Mutating a nanobody against the small oxygenase component of salicylate 5-hydroxylase

A loop tyrosine, lying against the nanobody's framework, was the most distinctive residue of this site on the target, the small oxygenase component of salicylate 5-hydroxylase. Beside it lay a histidine, a helix and a patch of basic side chains. Every structure here was modelled, and every effect on binding was a computational judgment of the interface, not a measurement.

Target sequence: MSTIPMVNFEIHMALSRLYADYALAVDSGQWDLWPEFFTEQCVYKLIPRENHERGFPLCTLSFTSKGMLKDRVYGIQETLYHDPYYQRHVVGAPVVRSVEGDRIHAEANYAVFRTKLDKASTVFNVGRYIDTIVLTPEGLKFAERLCVYDSEMIPNAIIYPI

Starting binder: QVQLQESGGGLVQPGGSLRLSCAASGFTSSILWEYWVRQAPEKGLEWVSTIEIYEGDIYYKDSVKGRFTVSRDNAKNTLYLQMNSLKPEDAAQYYCATVTLEGQLLRVYRGQGTQVTVSS

Structure prediction before any mutation:
């Protein structure tokens, strides 16, 4: 039985900073920082809402270790000769759902906008994060981040981290 | 097996024109972008142009805008670079490159290149 989550102010501030720092790092192209928001054993998934709600295993992206996140970063850095788009996260305040030992379960809404060269900004990916966060000596890190997005109408591949 | 073969290079005088071709075969995965890139002797690899396959947007390096034109023959799976008003600084080995999404892996394929020489 989990308790109703009671986290102190310092943990709330650290959680808010984690979410903000993540969004700013990935939106500014600091790709080497992205894997470092995660523990060594971690999960990052990008999942259509219907698949998540029905328990279907198919994901748009599924990375199951920090090494796989680093491989994605390497791919971005070594295969793209141009910048395919800019992205901008707008992330809602995280809500703690439960605390189980050293793990914080939190959720937040997100919207990611995409801007291509010489084009207006558009809505690119909208959904919610379903996160498991661990307190480590280096601060809070994601053990799991599920990006559950509302639309299957994305016209091209998602390249940069959500 | 993906293979890319460039052709159409050669020697041309300043102000001349060349048309490069990149014949592609063996694609079994989604193609995201096709590039022309070039490398002059003892220089790094330089981006020239991008074509986005599904949305059709085409981008050029500023120094070649108005002189170079990218096109694609989808039936022949061949990418073209029409180079007009060639300058000595355009002399380089030209490569086409294709970026695919194979599952979750971004992969780049590049041909052997074709030499463009510009001299009087």
């Amino acid at each position: 039985m989990s308790t109703i989550p009671m986290v102190n102010f310092e943990i709330h501030m650290a959680l808010s900073r984690l979410y903000a720092d993540y969004a700013l790092a990935v939106d500014s192209g600091q790709w080497d920082l992205w894997p470092e928001f995660f523990t060594e054993q971690c999960v990052y998934k990008l999942i259509p809402r219907e698949n998540h709600e029905r328990g279907f295993p198919l994901c748009t992206l599924s990375f199951t270790s920090k090494g796989m996140l680093k491989d994605r970063v390497y791919g971005i850095q070594e295969t793209l000769y141009h910048d395919p788009y800019y992205q901008r996260h707008v992330v809602g305040a995280p809500v703690v759902r439960s605390v189980e030992g050293d793990r914080i379960h939190a959720e937040a809404n997100y919207a990611v906008f995409r801007t291509k060269l010489d084009k207006a900004s558009t809505v690119f990916n909208v959904g919610r994060y379903i996160d498991t966060i661990v307190l480590t000596p280096e601060g809070l890190k994601f053990a799991e981040r599920l990006c559950v997005y509302d639309s299957e109408m994305i016209p091209n591949a998602i390249i940069y981290p959500i | 097996q993906v293979q890319l073969q460039e052709s159409g290079g050669g020697l041309v005088q300043p102000g001349g024109s060349l048309r490069l071709s990149c014949a592609a075969s063996g694609f079994t995965s989604s193609i995201l972008w096709e590039y022309w890139v070039r490398q002059a002797p003892e220089k790094g690899l330089e981006w020239v142009s991008t074509i986005e396959i599904y949305e059709g947007d085409i981008y050029y390096k500023d120094s070649v805008k108005g002189r170079f034109t990218v096109s694609r023959d989808n039936a022949k799976n061949t990418l073209y670079l029409q180079m007009n008003s060639l300058k000595p600084e355009d002399a380089a080995q030209y490569y086409c490159a294709t970026v695919t999404l194979e599952g979750q892996l971004l992969r780049v394929y590049r041909g052997q290149g074709t030499q463009v020489t510009v001299s009087s």

Residues were numbered sequentially along each chain, not by an antibody scheme, making the target's tyrosine Y81 and its histidine H82. All mutations were in the binder, and each step began from the best design so far, the parent.

The first step combined Y59->G in CDR2 with A97->F and V99->L in CDR3. Y59 had rested on target L117, A97 had grazed target Y81, and V99 had met target T79. Following these mutations, predicted binding was greatly reduced. No reliable placement on the target emerged. The larger side chains may have crowded the Y81 loop while glycine gave up packing, but the effects could not be separated.

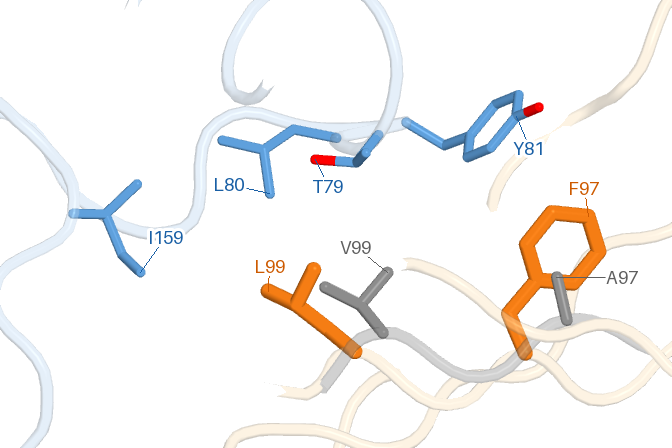
V99->L and A97->F near target T79, L80, Y81 and I159, with old side chains gray, new ones orange and target residues blue. In every panel, a dashed line is a polar contact in that particular model; some don't hold up in repeat predictions, and the text doesn't count them.

Next came W33->N in CDR1, with D57->E and Y59->S in CDR2. W33 had covered target L80, H82, P84 and I159, D57 had formed salt bridges to target K116 and K119, and Y59 had touched target L117. This form was predicted to grip the target far less tightly. Its position was uncertain, plausibly because small polar residues could not replace the surface of the aromatic rings.

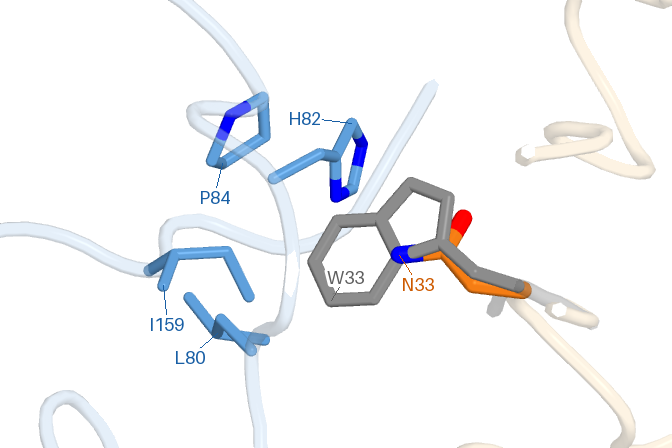
W33->N, overlaid on the parent's pose, with target L80, H82, P84 and I159.

V108->L lengthened a CDR3 side chain that lay against target T79. Computed binding was better than the parent's, and the mutation was carried forward. L108 kept T79 and also reached target Y81, so the added hydrophobic contact probably helped. Elsewhere, binder Y35 gained a hydrogen bond to the target T79 backbone, and binder Y54 settled against target P155.

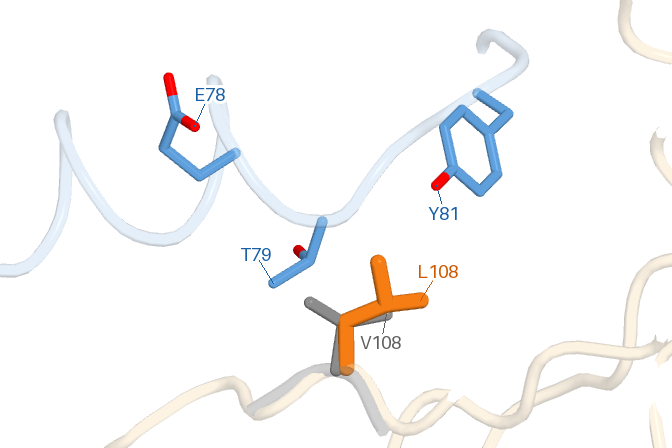
V108->L beside target E78, T79 and Y81.

Q104->Y changed a CDR3 glutamine that lay along the target strand from L61 to F63, hydrogen bonding to the backbone of target S62 and, through its own backbone, to target R72. The mutation was expected to lower affinity sharply and was dropped. The complex could not be modelled with confidence, so no contacts were available to explain the loss.

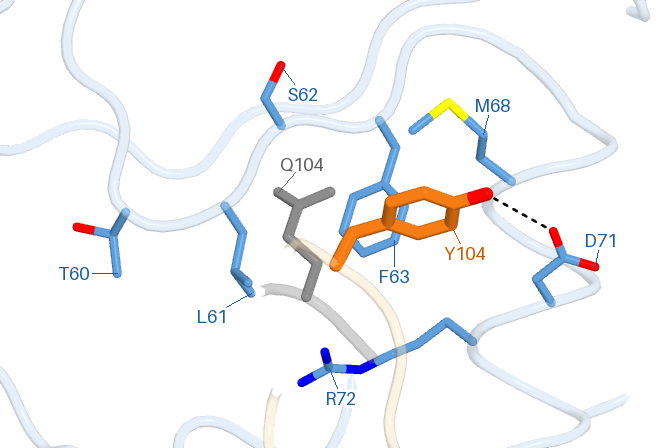
Q104->Y among target L61, S62, F63, M68, D71 and R72.

Y35->F removed the hydroxyl from a CDR1 tyrosine that touched target Y81 and hydrogen bonded to the target backbone at T79 and Y81. Set against the parent, its modelled binding was judged far worse. No dependable bound arrangement was found. Since phenylalanine keeps the ring, the hydroxyl's bonds to the loop were the likely missing element.

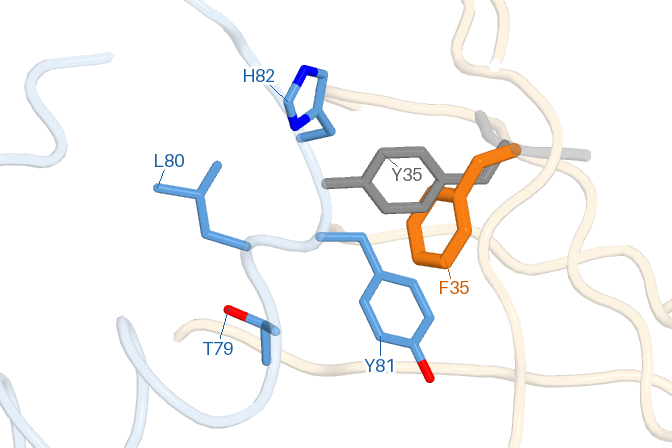
Y35->F beside target T79, L80, Y81 and H82.

Y35->H replaced the same backbone-bonding tyrosine with a smaller polar ring. Following this mutation, predicted binding was reduced, and Y35 stayed. H35 still touched target Y81 and bonded to the T79 backbone, but lacked the bond to the Y81 backbone. Retaining some hydrogen bonding may explain why histidine cost less than phenylalanine.

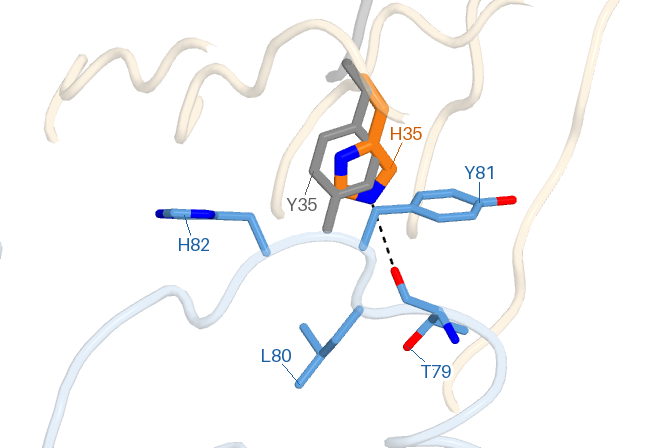
Y35->H beside target T79, L80, Y81 and H82.

The following step made W33->Y, E55->D and L101->Q, one in each CDR. In this parent, W33 touched target L80 and I159, E55 paired with target R114 and K116 and bonded to N156, and L101 only brushed target R72. The new form was predicted to hold the target more tightly and became the parent. Y33 contacted target L80, H82, P84 and I159, D55 kept the K116 salt bridge, and Q101 hydrogen bonded to R72. Binder Y35 lost its bond to target T79, and binder Y54 left target P155. A better-fitting ring and a polar partner for the arginine could both have contributed.

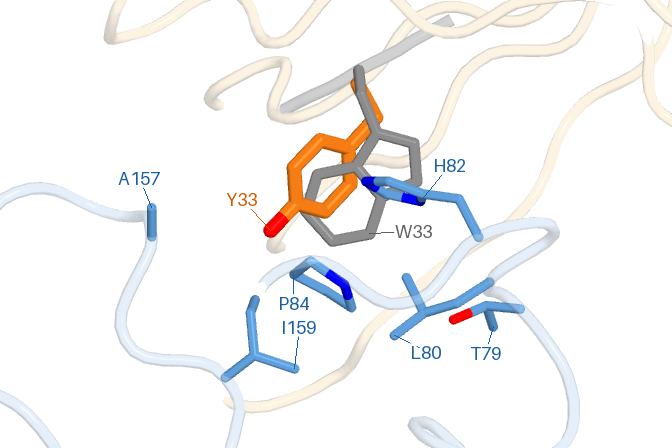
W33->Y against target L80, H82, P84 and I159.

S30->I, Y33->E and L108->D were then made together. S30 in CDR1 had no lasting contact, Y33 covered the target patch around L80 and P84, and L108 lay on target T79 and Y81. Computed binding was far worse than the parent's. The variant had no trustworthy pose, probably because carboxylates are costly to bury against largely nonpolar surfaces.

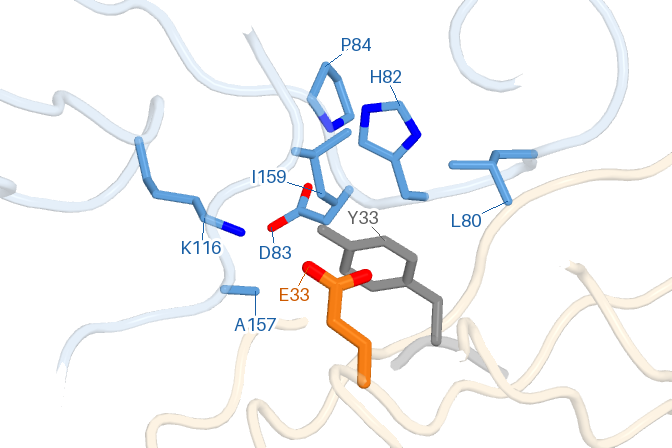
Y33->E near target L80, H82, D83, P84 and I159.

Another step joined L32->I, D55->E and D57->E. L32 in CDR1 had skimmed target N156, A157 and I159, while both aspartates paired with target K116, and D57 also with K119. These mutations were expected to lower affinity greatly. The binder shifted, none of the new residues held a steady contact, and binder Q104 left target L61. E55 had formed salt bridges in earlier parents, so suspicion fell more on the other mutations or the combination.

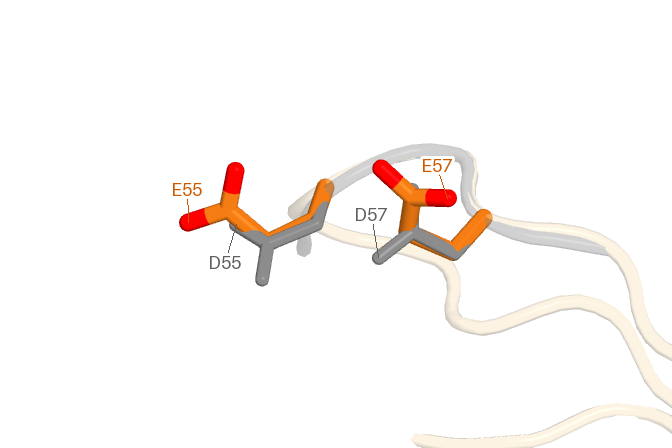
D57->E and D55->E, with the parent overlaid on the variant's pose.

Q101->T, Q104->S and L106->H all fell in CDR3. Q101 had bonded to target R72, Q104 had followed the target strand around S62, and L106 had nestled among target R72, G75, I76, T79 and I159. Compared with the parent, the variant's predicted binding was judged much poorer. It could not be placed reliably. Shorter polar side chains and a histidine in a mostly hydrophobic recess were both plausible causes.

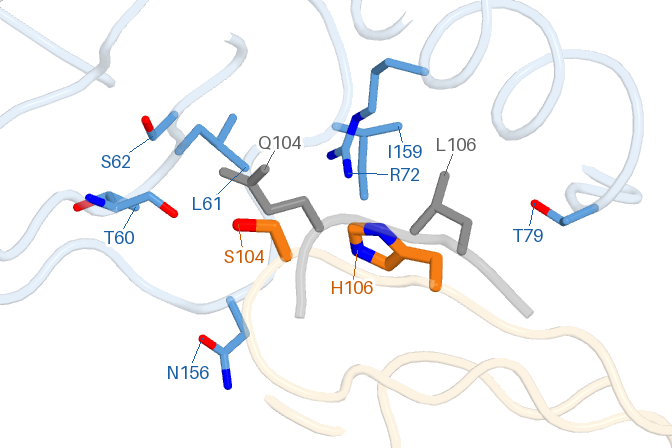
L106->H and Q104->S, overlaid on the parent's pose, with target L61, S62, R72, T79 and I159.

Y33->W restored the original residue where tyrosine touched target L80, H82, P84 and I159. Following the reversal, modelled binding was reduced, so Y33 stayed. Tryptophan lost H82 while keeping the others. This isolated a benefit of tyrosine, whose smaller ring apparently fitted better beside the histidine.

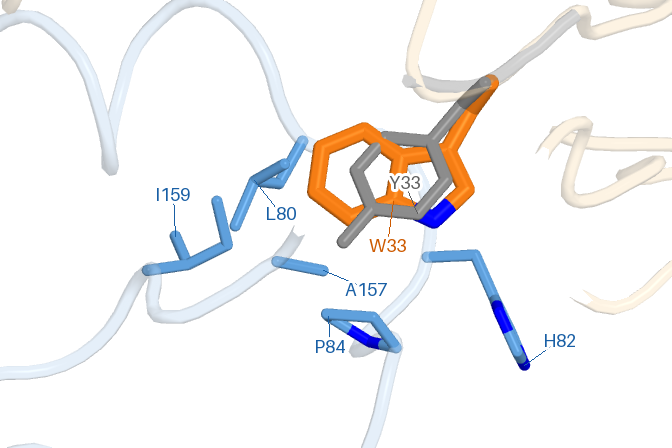
Y33->W against target L80, H82, P84 and I159.

Q104->Y was tried again, now on the parent carrying Y33, D55 and Q101. The glutamine still touched target L61 and F63 and bonded to S62 and R72. This time the mutation was expected to raise affinity, and it was kept. Y104 lay against target F63, M68 and D71, hydrogen bonded to D71, and retained the backbone bond to R72, while binder V99 and L106 lost target T79. The ring seemed to bridge the target's strand and helix. Its opposite result earlier pointed to a dependence on the intervening mutations, perhaps nearby Q101, though no step isolated this.

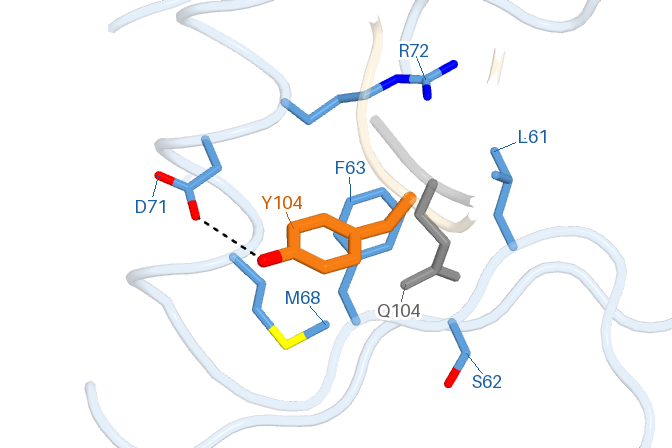
Q104->Y among target L61, S62, F63, M68, D71 and R72.

Y33->E, Q101->E and L108->D put acids at positions that had touched, respectively, the target's L80 and P84 patch, R72, and T79 with Y81. Predicted binding fell far below the parent's. E101 formed a salt bridge with R72, but E33 hardly reached the loop, D108 lost Y81, and binder Y35 lost target L80 and H82. The new ion pair apparently could not repay the lost packing.

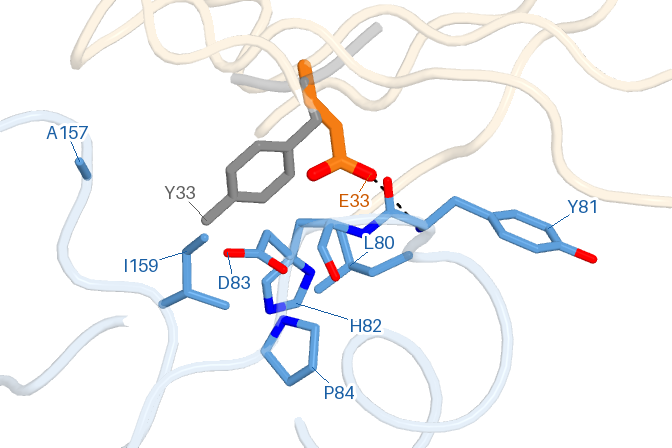
Y33->E near target L80, Y81, H82, P84 and I159.

Y104->F removed the hydroxyl that bonded to target D71 from the ring lying on target F63 and M68. Its computed binding was judged about equivalent, and the parent was retained. F104 lost D71 but kept F63, M68 and the backbone bond to target R72, suggesting that the ring mattered more than its hydroxyl.

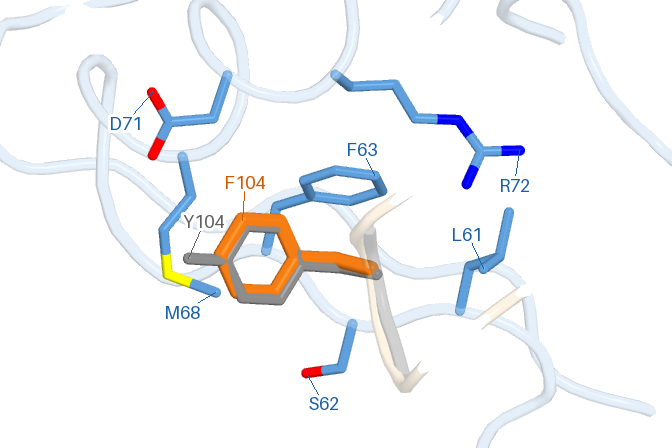
Y104->F beside target F63, M68, D71 and R72.

T50->F in CDR2 was combined with L106->N and L108->H. T50 had touched target H82, L106 the target helix and I159, and L108 target T79 and Y81. Following these mutations, predicted binding was severely reduced. No convincing complex was obtained. Crowding at H82 or the loss of the leucines' nonpolar surface could have been responsible.

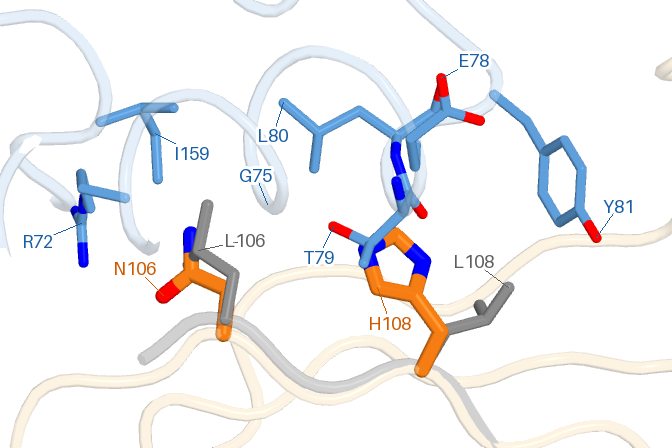
L106->N and L108->H, overlaid on the parent's pose, with target R72, G75, T79, Y81 and I159.

The best design overall carried W33->Y, E55->D, L101->Q, Q104->Y and V108->L. Its interface was modelled with confidence, and its predicted binding was far better than that of the start.

Final binder: QVQLQESGGGLVQPGGSLRLSCAASGFTSSILYEYWVRQAPEKGLEWVSTIEIYDGDIYYKDSVKGRFTVSRDNAKNTLYLQMNSLKPEDAAQYYCATVTQEGYLLRLYRGQGTQVTVSS

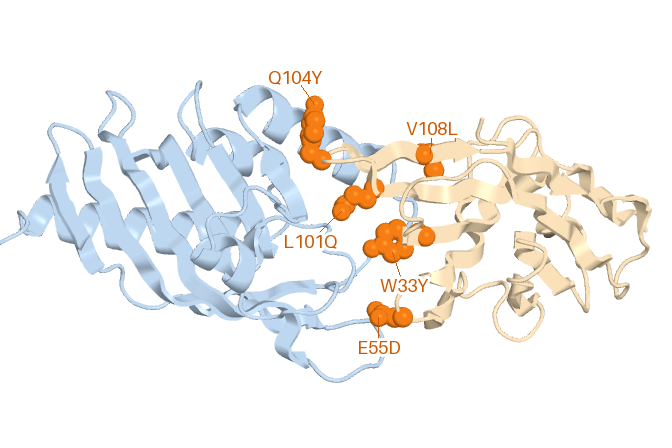
The final complex, with the target pale blue, the binder pale orange and the side chains that differ from the start as orange spheres.

The predictions favored a binder that enclosed target Y81 with framework V37, L45 and W47 and a leucine at 108. They favored tyrosine at binder position 35 for hydrogen bonding to that loop, and tyrosine over tryptophan at 33. Acidic binder residues at 52, 55 and 57 met the target's R114, K116 and K119 patch. In CDR3, the preferred design offered Q101 to target R72, set L106 against the helix, and laid an aromatic ring at 104 on target F63 and M68, though tyrosine there helped only once Y33, D55 and Q101 were present. The predictions argued against removing the Y35 hydroxyl and, from combined mutations only, against acidic or small polar residues at 33, 106 and 108, added bulk at 50, 97 and 99, shrinking Y59, and lengthening D57.